# A nanobody against a DUF7673 domain

A surface that mixes carboxylates, amides and hydrophobic side chains poses a problem for a binder: it must cover the nonpolar patches without stripping polar groups of water and leaving them unpaired. The DUF7673 domain-containing protein from Burkholderiales presented such a surface to a 120-residue nanobody. Structures and outcomes here were predicted by a model, and real binding may differ.

Target sequence: MATLTDKEIEALRRLIGHAKRDSGQSRRVADFLLAWWNAAQCGGFDFTSMWGCDEAIIEDMITVFAFIGRNNAYPDSLGFESDFVAIIHEWRPELEE

Starting nanobody: QVQLVESGGGLVQPGGSLRLSCAASGFTFSIHSMSWVRQAPGEGFEWVSSIDPYGTVHDGDSAKGRFTTSRDDAKNTLYLQMSNLQPEDTGVYYCATTIGNPHAPRIRSWGQGTQVTVSS

This is the structural model for those sequences.
Amino acid sequence: MATLTDKEIEALRRLIGHAKRDSGQSRRVADFLLAWWNAAQCGGFDFTSMWGCDEAIIEDMITVFAFIGRNNAYPDSLGFESDFVAIIHEWRPELEE
Amino acid sequence: QVQLVESGGGLVQPGGSLRLSCAASGFTFSIHSMSWVRQAPGEGFEWVSSIDPYGTVHDGDSAKGRFTTSRDDAKNTLYLQMSNLQPEDTGVYYCATTIGNPHAPRIRSWGQGTQVTVSS
């Protein structure tokens, strides 16, 4: 089973924290994470959206993207399902109707 | 609110075919991922298949090669075409709305189910 390194866990936790806020960068981080979970349902991620994010957020996206590219693992299988449901609640409320 | 009504179940002989339908209402069907889930007598629930808003189907092990999942967004209807049915396919088949991982989807809402019985 795929596992995250400590650096990958910390990067992902910071991104989840950003995604649960209600700002322009928060929306971009939510788009990034939800595209990993299910792009067809939640929407894809426009790569140029990174240009609207702080450098620290971009670096965390790169860390997590590298994990995603190397591993066939979804965030629910890695223990983050409740966090991703919370991101759905904030940014895709139509999917909860 | 969300209403899912399955139909098309019944008694068939081994090797037979059935087409299940699920009529959906009370939500925007076209943006939701939908799944078929079944429960054999005395057993837990088994994910059969899912179909996303783009029409991409993800099959569970039991469906691969024998069952075809489709959707008609204009009719708010989910379908399961089952072929070469065997006794182990016996159970109650449920329509569900789902979110998240397309290979292990989180179920949001369930229908009442339709009974499929495969027996000589």
């Amino acid at each position: 089973m795929a596992t995250l390194t400590d650096k990958e866990i910390e990067a992902l936790r910071r991104l989840i924290g950003h995604a649960k806020r209600d700002s322009g960068q928060s929306r971009r981080v939510a788009d990034f994470l939800l595209a990993w979970w299910n792009a067809a349902q939640c929407g894809g991620f426009d790569f140029t959206s990174m240009w609207g994010c702080d450098e620290a957020i971009i670096e965390d996206m790169i860390t997590v993207f590298a994990f995603i590219g190397r591993n066939n693992a979804y965030p629910d299988s890695l223990g983050f399902e409740s966090d991703f449901v919370a991101i759905i609640h904030e940014w895709r409320p139509e999917l909860e109707e | 609110q969300v209403q899912l009504v399955e139909s098309g179940g019944g008694l068939v002989q081994p090797g037979g075919s059935l087409r299940l339908s699920c009529a959906a209402s009370g939500f925007t069907f076209s943006i939701h991922s939908m799944s078929w889930v079944r429960q054999a007598p005395g057993e837990g629930f088994e994910w059969v298949s899912s179909i996303d808003p783009y029409g991409t189907v993800h099959d569970g092990d039991s469906a691969k090669g024998r069952f075809t999942t489709s959707r008609d967004d204009a009719k708010n209807t989910l379908y399961l075409q089952m072929s070469n049915l065997q006794p182990e396919d016996t159970g109650v088949y449920y329509c569900a709305t789902t979110i998240g991982n397309p290979h292990a989807p989180r179920i949001r809402s369930w229908g009442q189910g339709t009974q499929v019985t495969v027996s000589s």

Residues are numbered sequentially along each chain, without an antibody numbering scheme. All mutations were in the nanobody, and each mutant was compared with its parent, the best design up to that point.

At the start, the nanobody's CDR1 loop met target Glu94 and Leu95, and CDR2 lay against target Ala40 and Gln41. CDR3 ran past target Asn38, Gln41, Tyr74, Asp76, Glu81 and Val85.

## The acidic C-terminus and the Ala40–Gln41 patch

The p.Arg108Ile mutant ranked far better than the starting design and became the parent. In CDR3, Arg108 had only grazed target Leu95 and Glu96, whereas isoleucine settled against Glu96. Arginine might seem the natural partner for this acidic stretch, but it had formed no salt bridge. A compact, branched side chain probably fitted the nonpolar part of the glutamate more snugly.

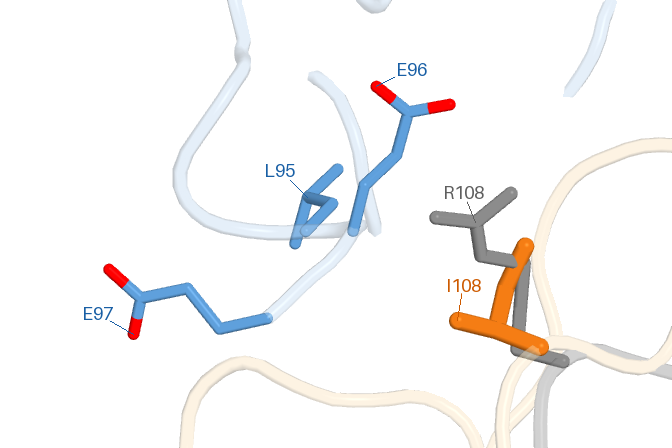
The p.Arg108Ile mutation beside target Leu95, Glu96 and Glu97, with the old side chain gray, the new one orange and target residues blue. In every panel, a dashed line is a polar contact in that particular model; the description keeps to bonds found in a majority of the models.

With p.Pro53Lys, in CDR2, the ranking was essentially unchanged, and the parent was kept. Proline had rested against target Ala40 and Gln41, while lysine only brushed them, and nanobody Ile31 lost its contact with target Leu95. These losses had little effect, suggesting that close packing at position 53 was dispensable.

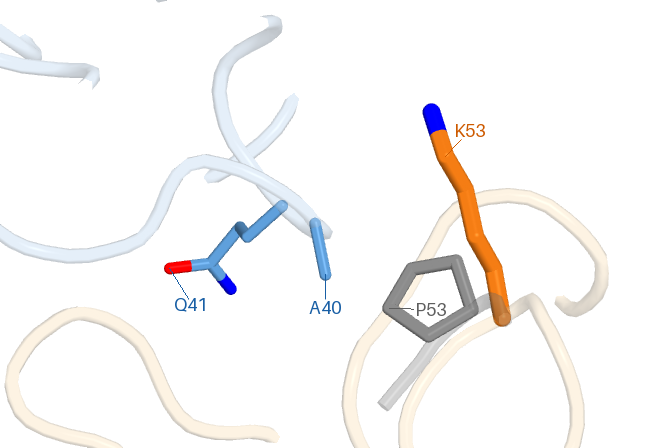
The p.Pro53Lys mutation with target Ala40 and Gln41.

The p.Ser33Gln + p.Pro102Met mutant ranked far lower. At CDR1 position 33, glutamine remained as marginal to target Asn38 and Gln41 as serine had been. In CDR3, Pro102 had lain against target Tyr74, but methionine left that ring and merely skimmed Asn38. Nanobody His103 also lost Tyr74, and Ile99 lost target Leu95. A disturbed CDR3 was a plausible cause, although the two mutations were not separated.

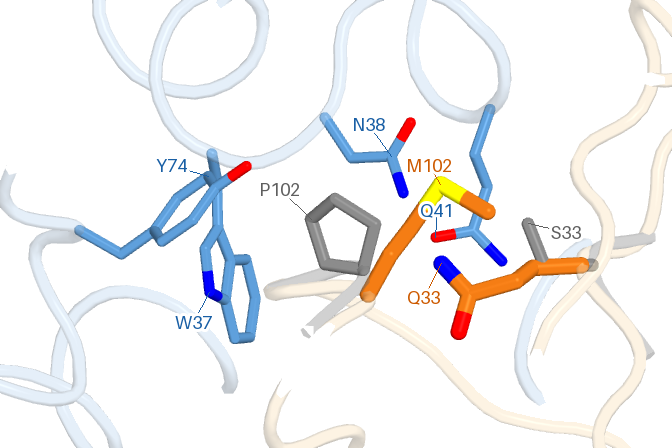
The p.Ser33Gln + p.Pro102Met mutations with target Trp37, Asn38, Gln41 and Tyr74.

Next came p.Phe27Arg + p.Tyr54Glu, which ranked higher and became the parent. Neither residue at CDR1 position 27 held a lasting contact with the target, and in CDR2 glutamate leaned on target Ala40 as tyrosine had. The differences appeared elsewhere: nanobody Ser33 gained a hydrogen bond to target Gln41 and nanobody Gln1 reached target Glu97, while Ile99 lost target Leu95. The benefit may have been indirect and could not be assigned to either mutation.

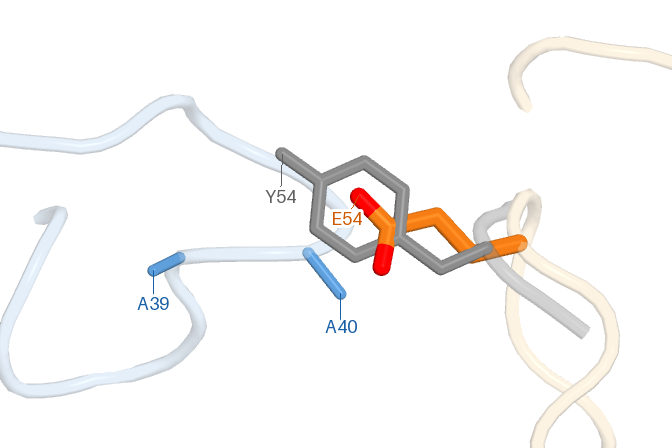
The p.Tyr54Glu mutation with target Ala39 and Ala40.

The combination p.Thr28Lys + p.Ile108Gly ranked worse. In CDR1, lysine replaced threonine's hydrogen bond to target Glu97 with a salt bridge, while glycine gave up isoleucine's contact with target Glu96. Nanobody Ile99 also shifted from target Gln41 to Leu95. Given the earlier gain from Ile108, an exposed ion pair probably could not make up for the lost packing.

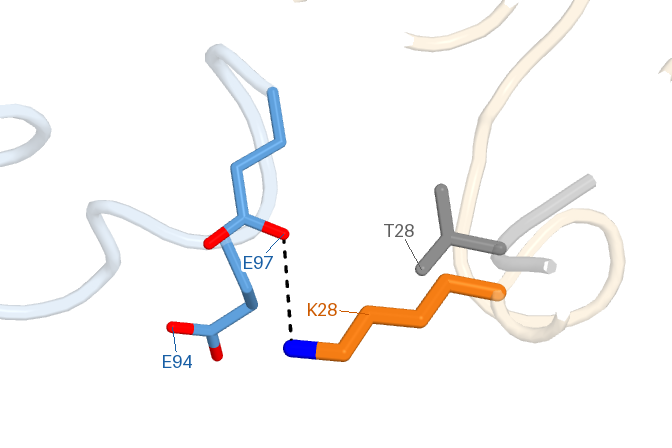
The p.Thr28Lys mutation with target Glu94 and Glu97.

## The CDR3 loop and its flanks

The p.Gly100Ala + p.Ser109Asp mutant was expected to be a far weaker binder. In the parent, the Gly100 backbone hydrogen-bonded to target Asn38 and Gln41, and Ser109 lay at the fringe of target Glu97. The mutant could not be placed reliably on the target. A methyl group might have crowded the backbone bonds, or aspartate might have been repelled by the acidic C-terminus.

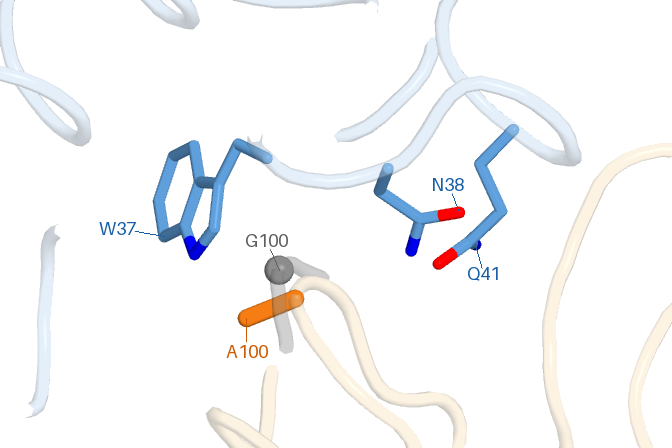
The p.Gly100Ala mutation with target Trp37, Asn38 and Gln41.

On its own, p.Pro102Gly ranked far worse. The ring that had rested on target Tyr74 was gone, and the binding orientation became uncertain. Proline both offers a nonpolar face to an aromatic ring and restrains the backbone, so glycine probably cost the loop packing and shape together.

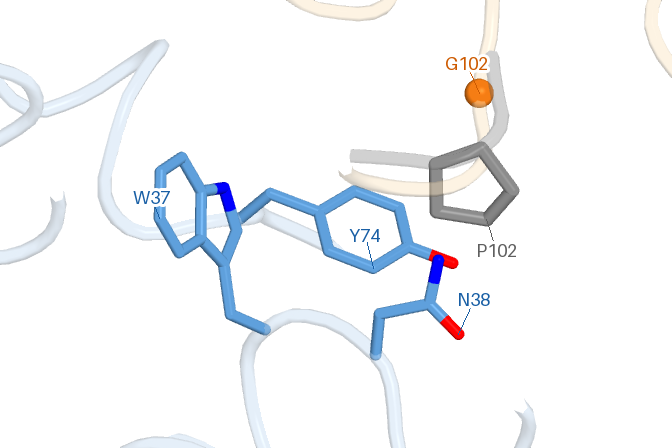
The p.Pro102Gly mutation, superposed on the parent's pose, with target Trp37, Asn38 and Tyr74.

The p.Ser33Thr + p.Arg106Leu mutant ranked better and took over as parent. Threonine preserved serine's hydrogen bond to target Gln41. In CDR3, Arg106 had formed a salt bridge with target Glu81 and lain against Val85, whereas leucine only grazed both. The contacts did not explain the gain, nor did they reveal which mutation produced it, but the salt bridge was evidently not essential.

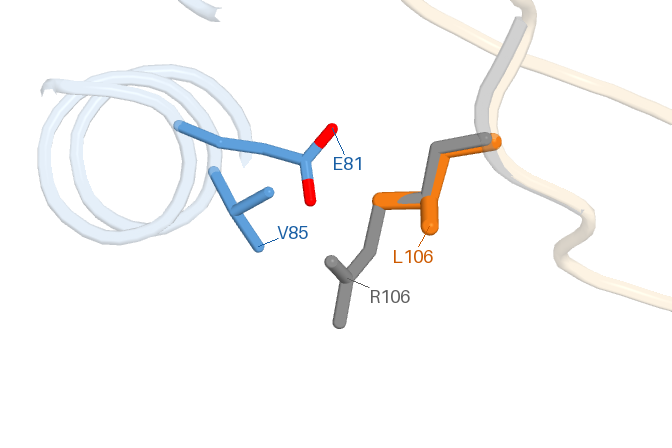
The p.Arg106Leu mutation with target Glu81 and Val85.

In this new background, p.Pro102Gly + p.Ser109Val ranked far lower. The parent's proline contact with target Tyr74 and slight serine contact with Glu97 gave way to a complex too uncertain to interpret. Glycine at 102 had already been damaging alone, so little could be inferred about valine at 109.

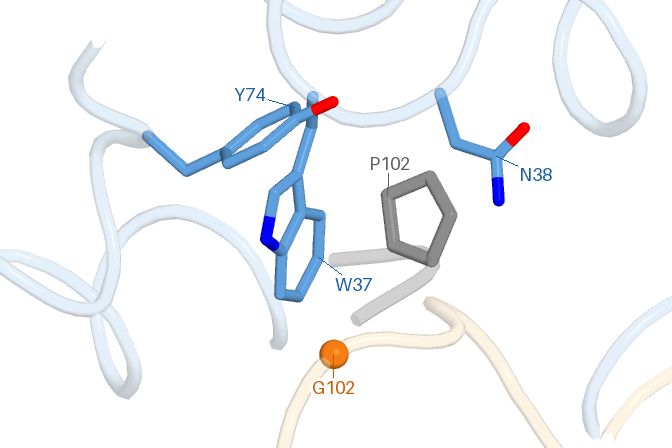
The p.Pro102Gly mutation, overlaid on the parent's pose, with target Trp37, Asn38 and Tyr74.

The pair p.Gly100Arg + p.Ala104Val was predicted to be a far weaker binder, with no dependable placement on the target. Ala104 had only skirted target Asp76, whereas Gly100 had held its backbone against target Asn38 and Gln41. Arginine's bulk at such a close approach was the likelier problem, though valine could have contributed.

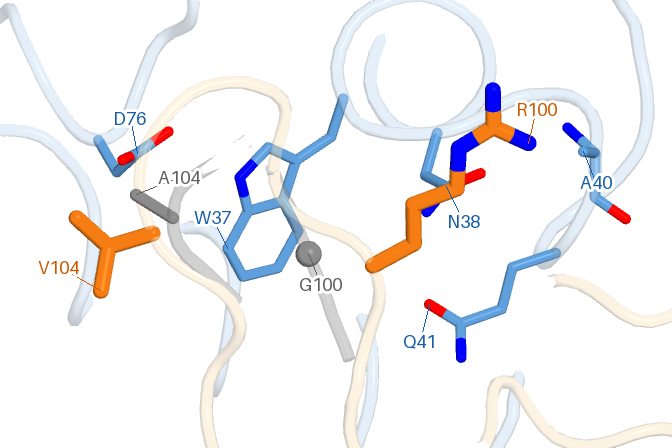
The p.Gly100Arg + p.Ala104Val mutations, superposed on the parent's pose, with target Asn38, Gln41 and Asp76.

For p.Pro53Asp + p.Gly100His, the ranking was also far worse. Both original residues had touched target Gln41, proline through packing and glycine through its backbone, and the mutant had no well-defined binding mode. Position 53 had earlier tolerated lysine, which pointed toward histidine as the cause without clearing aspartate.

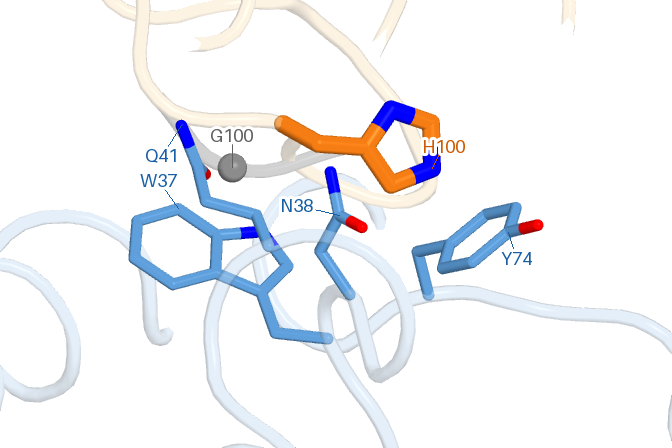
The p.Gly100His mutation, overlaid on the parent's pose, with target Trp37, Asn38, Gln41 and Tyr74.

The single mutation p.Gly100Gln ranked far lower. Although glutamine can hydrogen-bond to amides such as target Asn38 and Gln41, no reliable complex emerged. This mutant isolated the effect of position 100. Glycine probably suited it because it leaves room for the backbone to approach the target and permits angles that other residues resist.

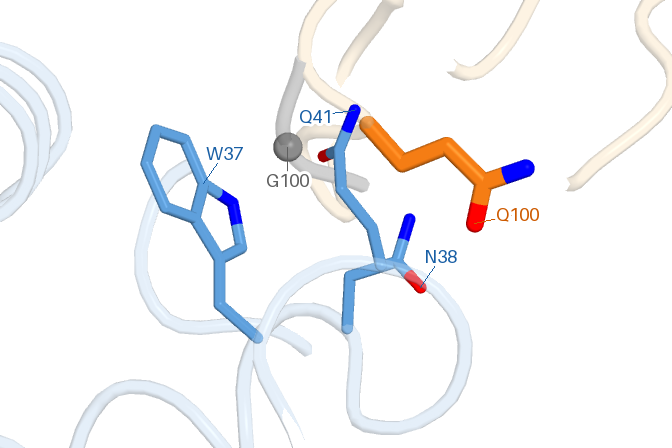
The p.Gly100Gln mutation, superposed on the parent's pose, with target Trp37, Asn38 and Gln41.

The p.Glu54Val + p.Gly100Tyr mutant ranked far worse. Its position on the target was unresolved, so neither the parent's contact from Glu54 to target Ala40 nor the backbone bonds of Gly100 could be traced. Valine's effect remained unknown, but the result fitted a lack of room at position 100 for any side chain, from methyl to aromatic.

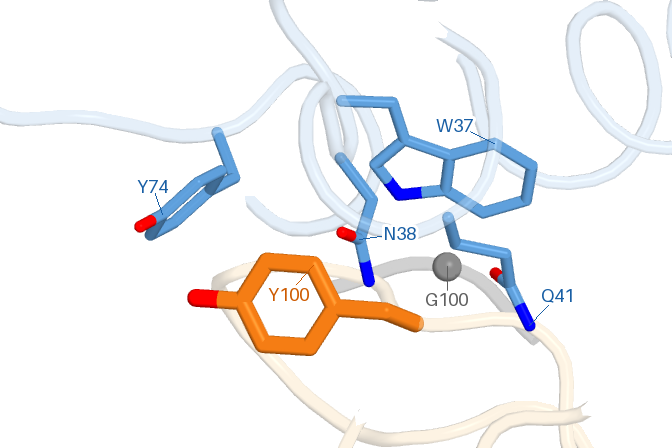
The p.Gly100Tyr mutation, overlaid on the parent's pose, with target Trp37, Asn38, Gln41 and Tyr74.

## The surfaces around Gln41 and Tyr74

With p.Thr33Tyr + p.Ile99His, the nanobody was expected to be a far weaker binder. Thr33 had hydrogen-bonded to target Gln41, and Ile99 in CDR3 had nestled against target Gln41 and Ile88. The mutant's docking was uncertain. Tyrosine may have been too large beside Gln41, or histidine too polar beside Ile88.

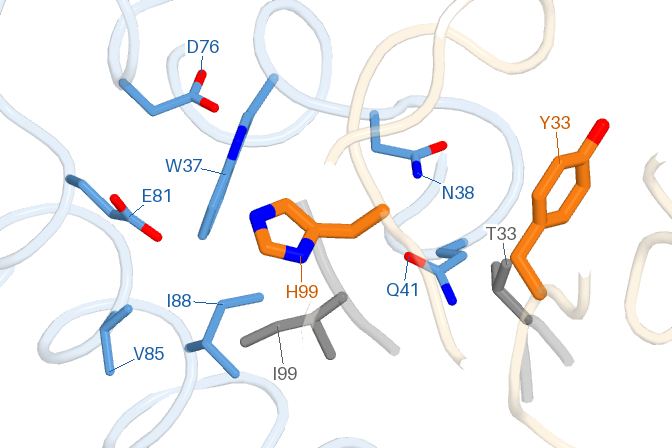
The p.Thr33Tyr + p.Ile99His mutations with target Trp37, Asn38, Gln41, Val85 and Ile88.

The p.Thr28Val + p.Ile99Met mutant ranked lower. In this background, neither residue at 28 engaged the target consistently. Methionine kept isoleucine's contact with target Ile88 and reached Trp37 and Leu95, but left Gln41, which also lost its hydrogen bond to nanobody Thr33. Wider hydrophobic contact seemed not to compensate for loosening the hold on Gln41, although valine's share was not isolated.

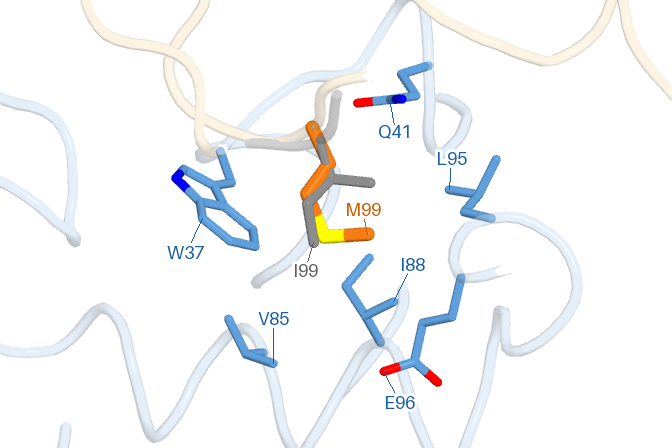
The p.Ile99Met mutation with target Trp37, Gln41, Ile88 and Leu95.

Combining p.Pro53His + p.Pro102Thr gave a mutant that ranked far worse. The prolines had met target Gln41 and Tyr74, respectively, and without them the complex could not be modelled with confidence. Earlier mutants made position 102 the stronger suspect, since threonine lacks proline's ring and its backbone restraint.

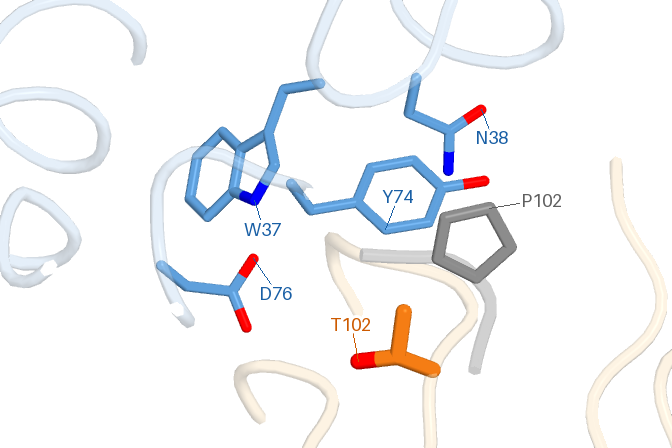
The p.Pro102Thr mutation, superposed on the parent's pose, with target Trp37, Asn38, Tyr74 and Asp76.

The p.Arg27His + p.Pro102Arg mutant ranked worse. Histidine sat against target Glu97, which Arg27 had only brushed, and nanobody Ile99 gained contact with target Trp37. Arginine at 102 exchanged proline's packing against target Tyr74 for a hydrogen bond to Asn38. The new contacts may have softened the loss of proline, but they did not match the parent.

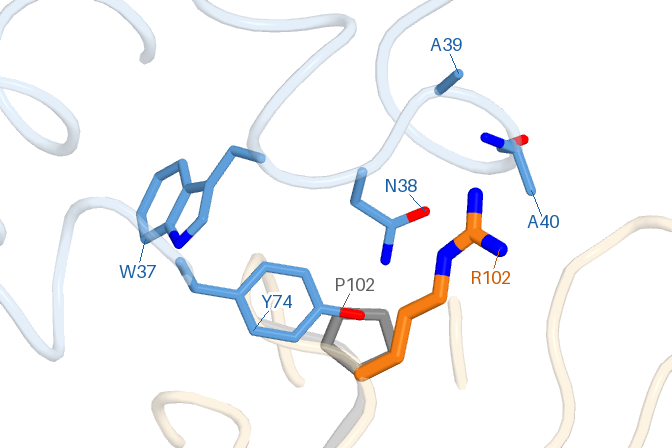
The p.Pro102Arg mutation with target Trp37, Asn38, Ala40 and Tyr74.

## The interface as a whole

The best design carried p.Phe27Arg + p.Ser33Thr + p.Tyr54Glu + p.Arg106Leu + p.Arg108Ile. It ranked far better than the starting nanobody, and its interface was predicted with confidence.

Final nanobody: QVQLVESGGGLVQPGGSLRLSCAASGRTFSIHTMSWVRQAPGEGFEWVSSIDPEGTVHDGDSAKGRFTTSRDDAKNTLYLQMSNLQPEDTGVYYCATTIGNPHAPLIISWGQGTQVTVSS

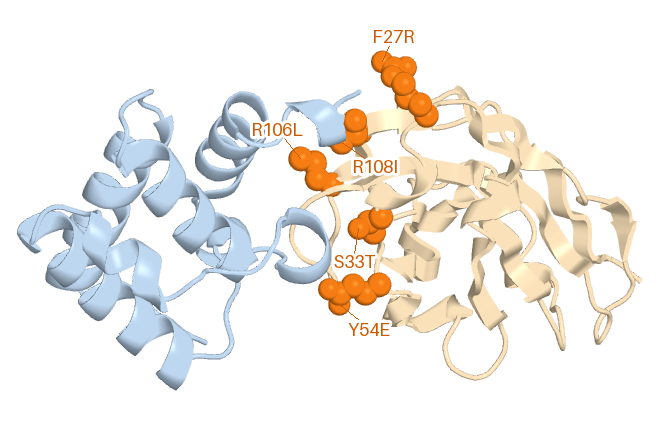
The whole final complex, with the target pale blue, the nanobody pale orange and side chains that differ from the start as orange spheres.

The predictions favored an interface carried by nanobody residues 98 to 103. The backbones of Thr98 and Gly100 bonded to target Gln41, with Gly100 also engaging Asn38. Asn101 bonded to target Asp76 and joined Pro102 and His103 against Tyr74. Glycine at 100 and proline at 102 were the clearest requirements: every mutant replacing either ranked lower, and single mutations confirmed both.

Around this core, the predictions favored isoleucine at nanobody position 108, against target Glu96. On evidence from paired mutations, they also favored isoleucine at 99, against target Gln41 and Ile88, and a small hydroxyl side chain at 33 to bond with Gln41. Nanobody Ile31 and His32 covered target Leu95 but were never varied, while CDR2 positions 53 and 54 accepted some charged residues.

Despite the site's acidity, salt bridges were a poor guide to ranking. The predictions favored close packing and intact backbone hydrogen bonds, and argued against any side chain at 100, a flexible replacement at 102, bulk at 33, or trading the contacts with Gln41 and Tyr74 for new ones elsewhere.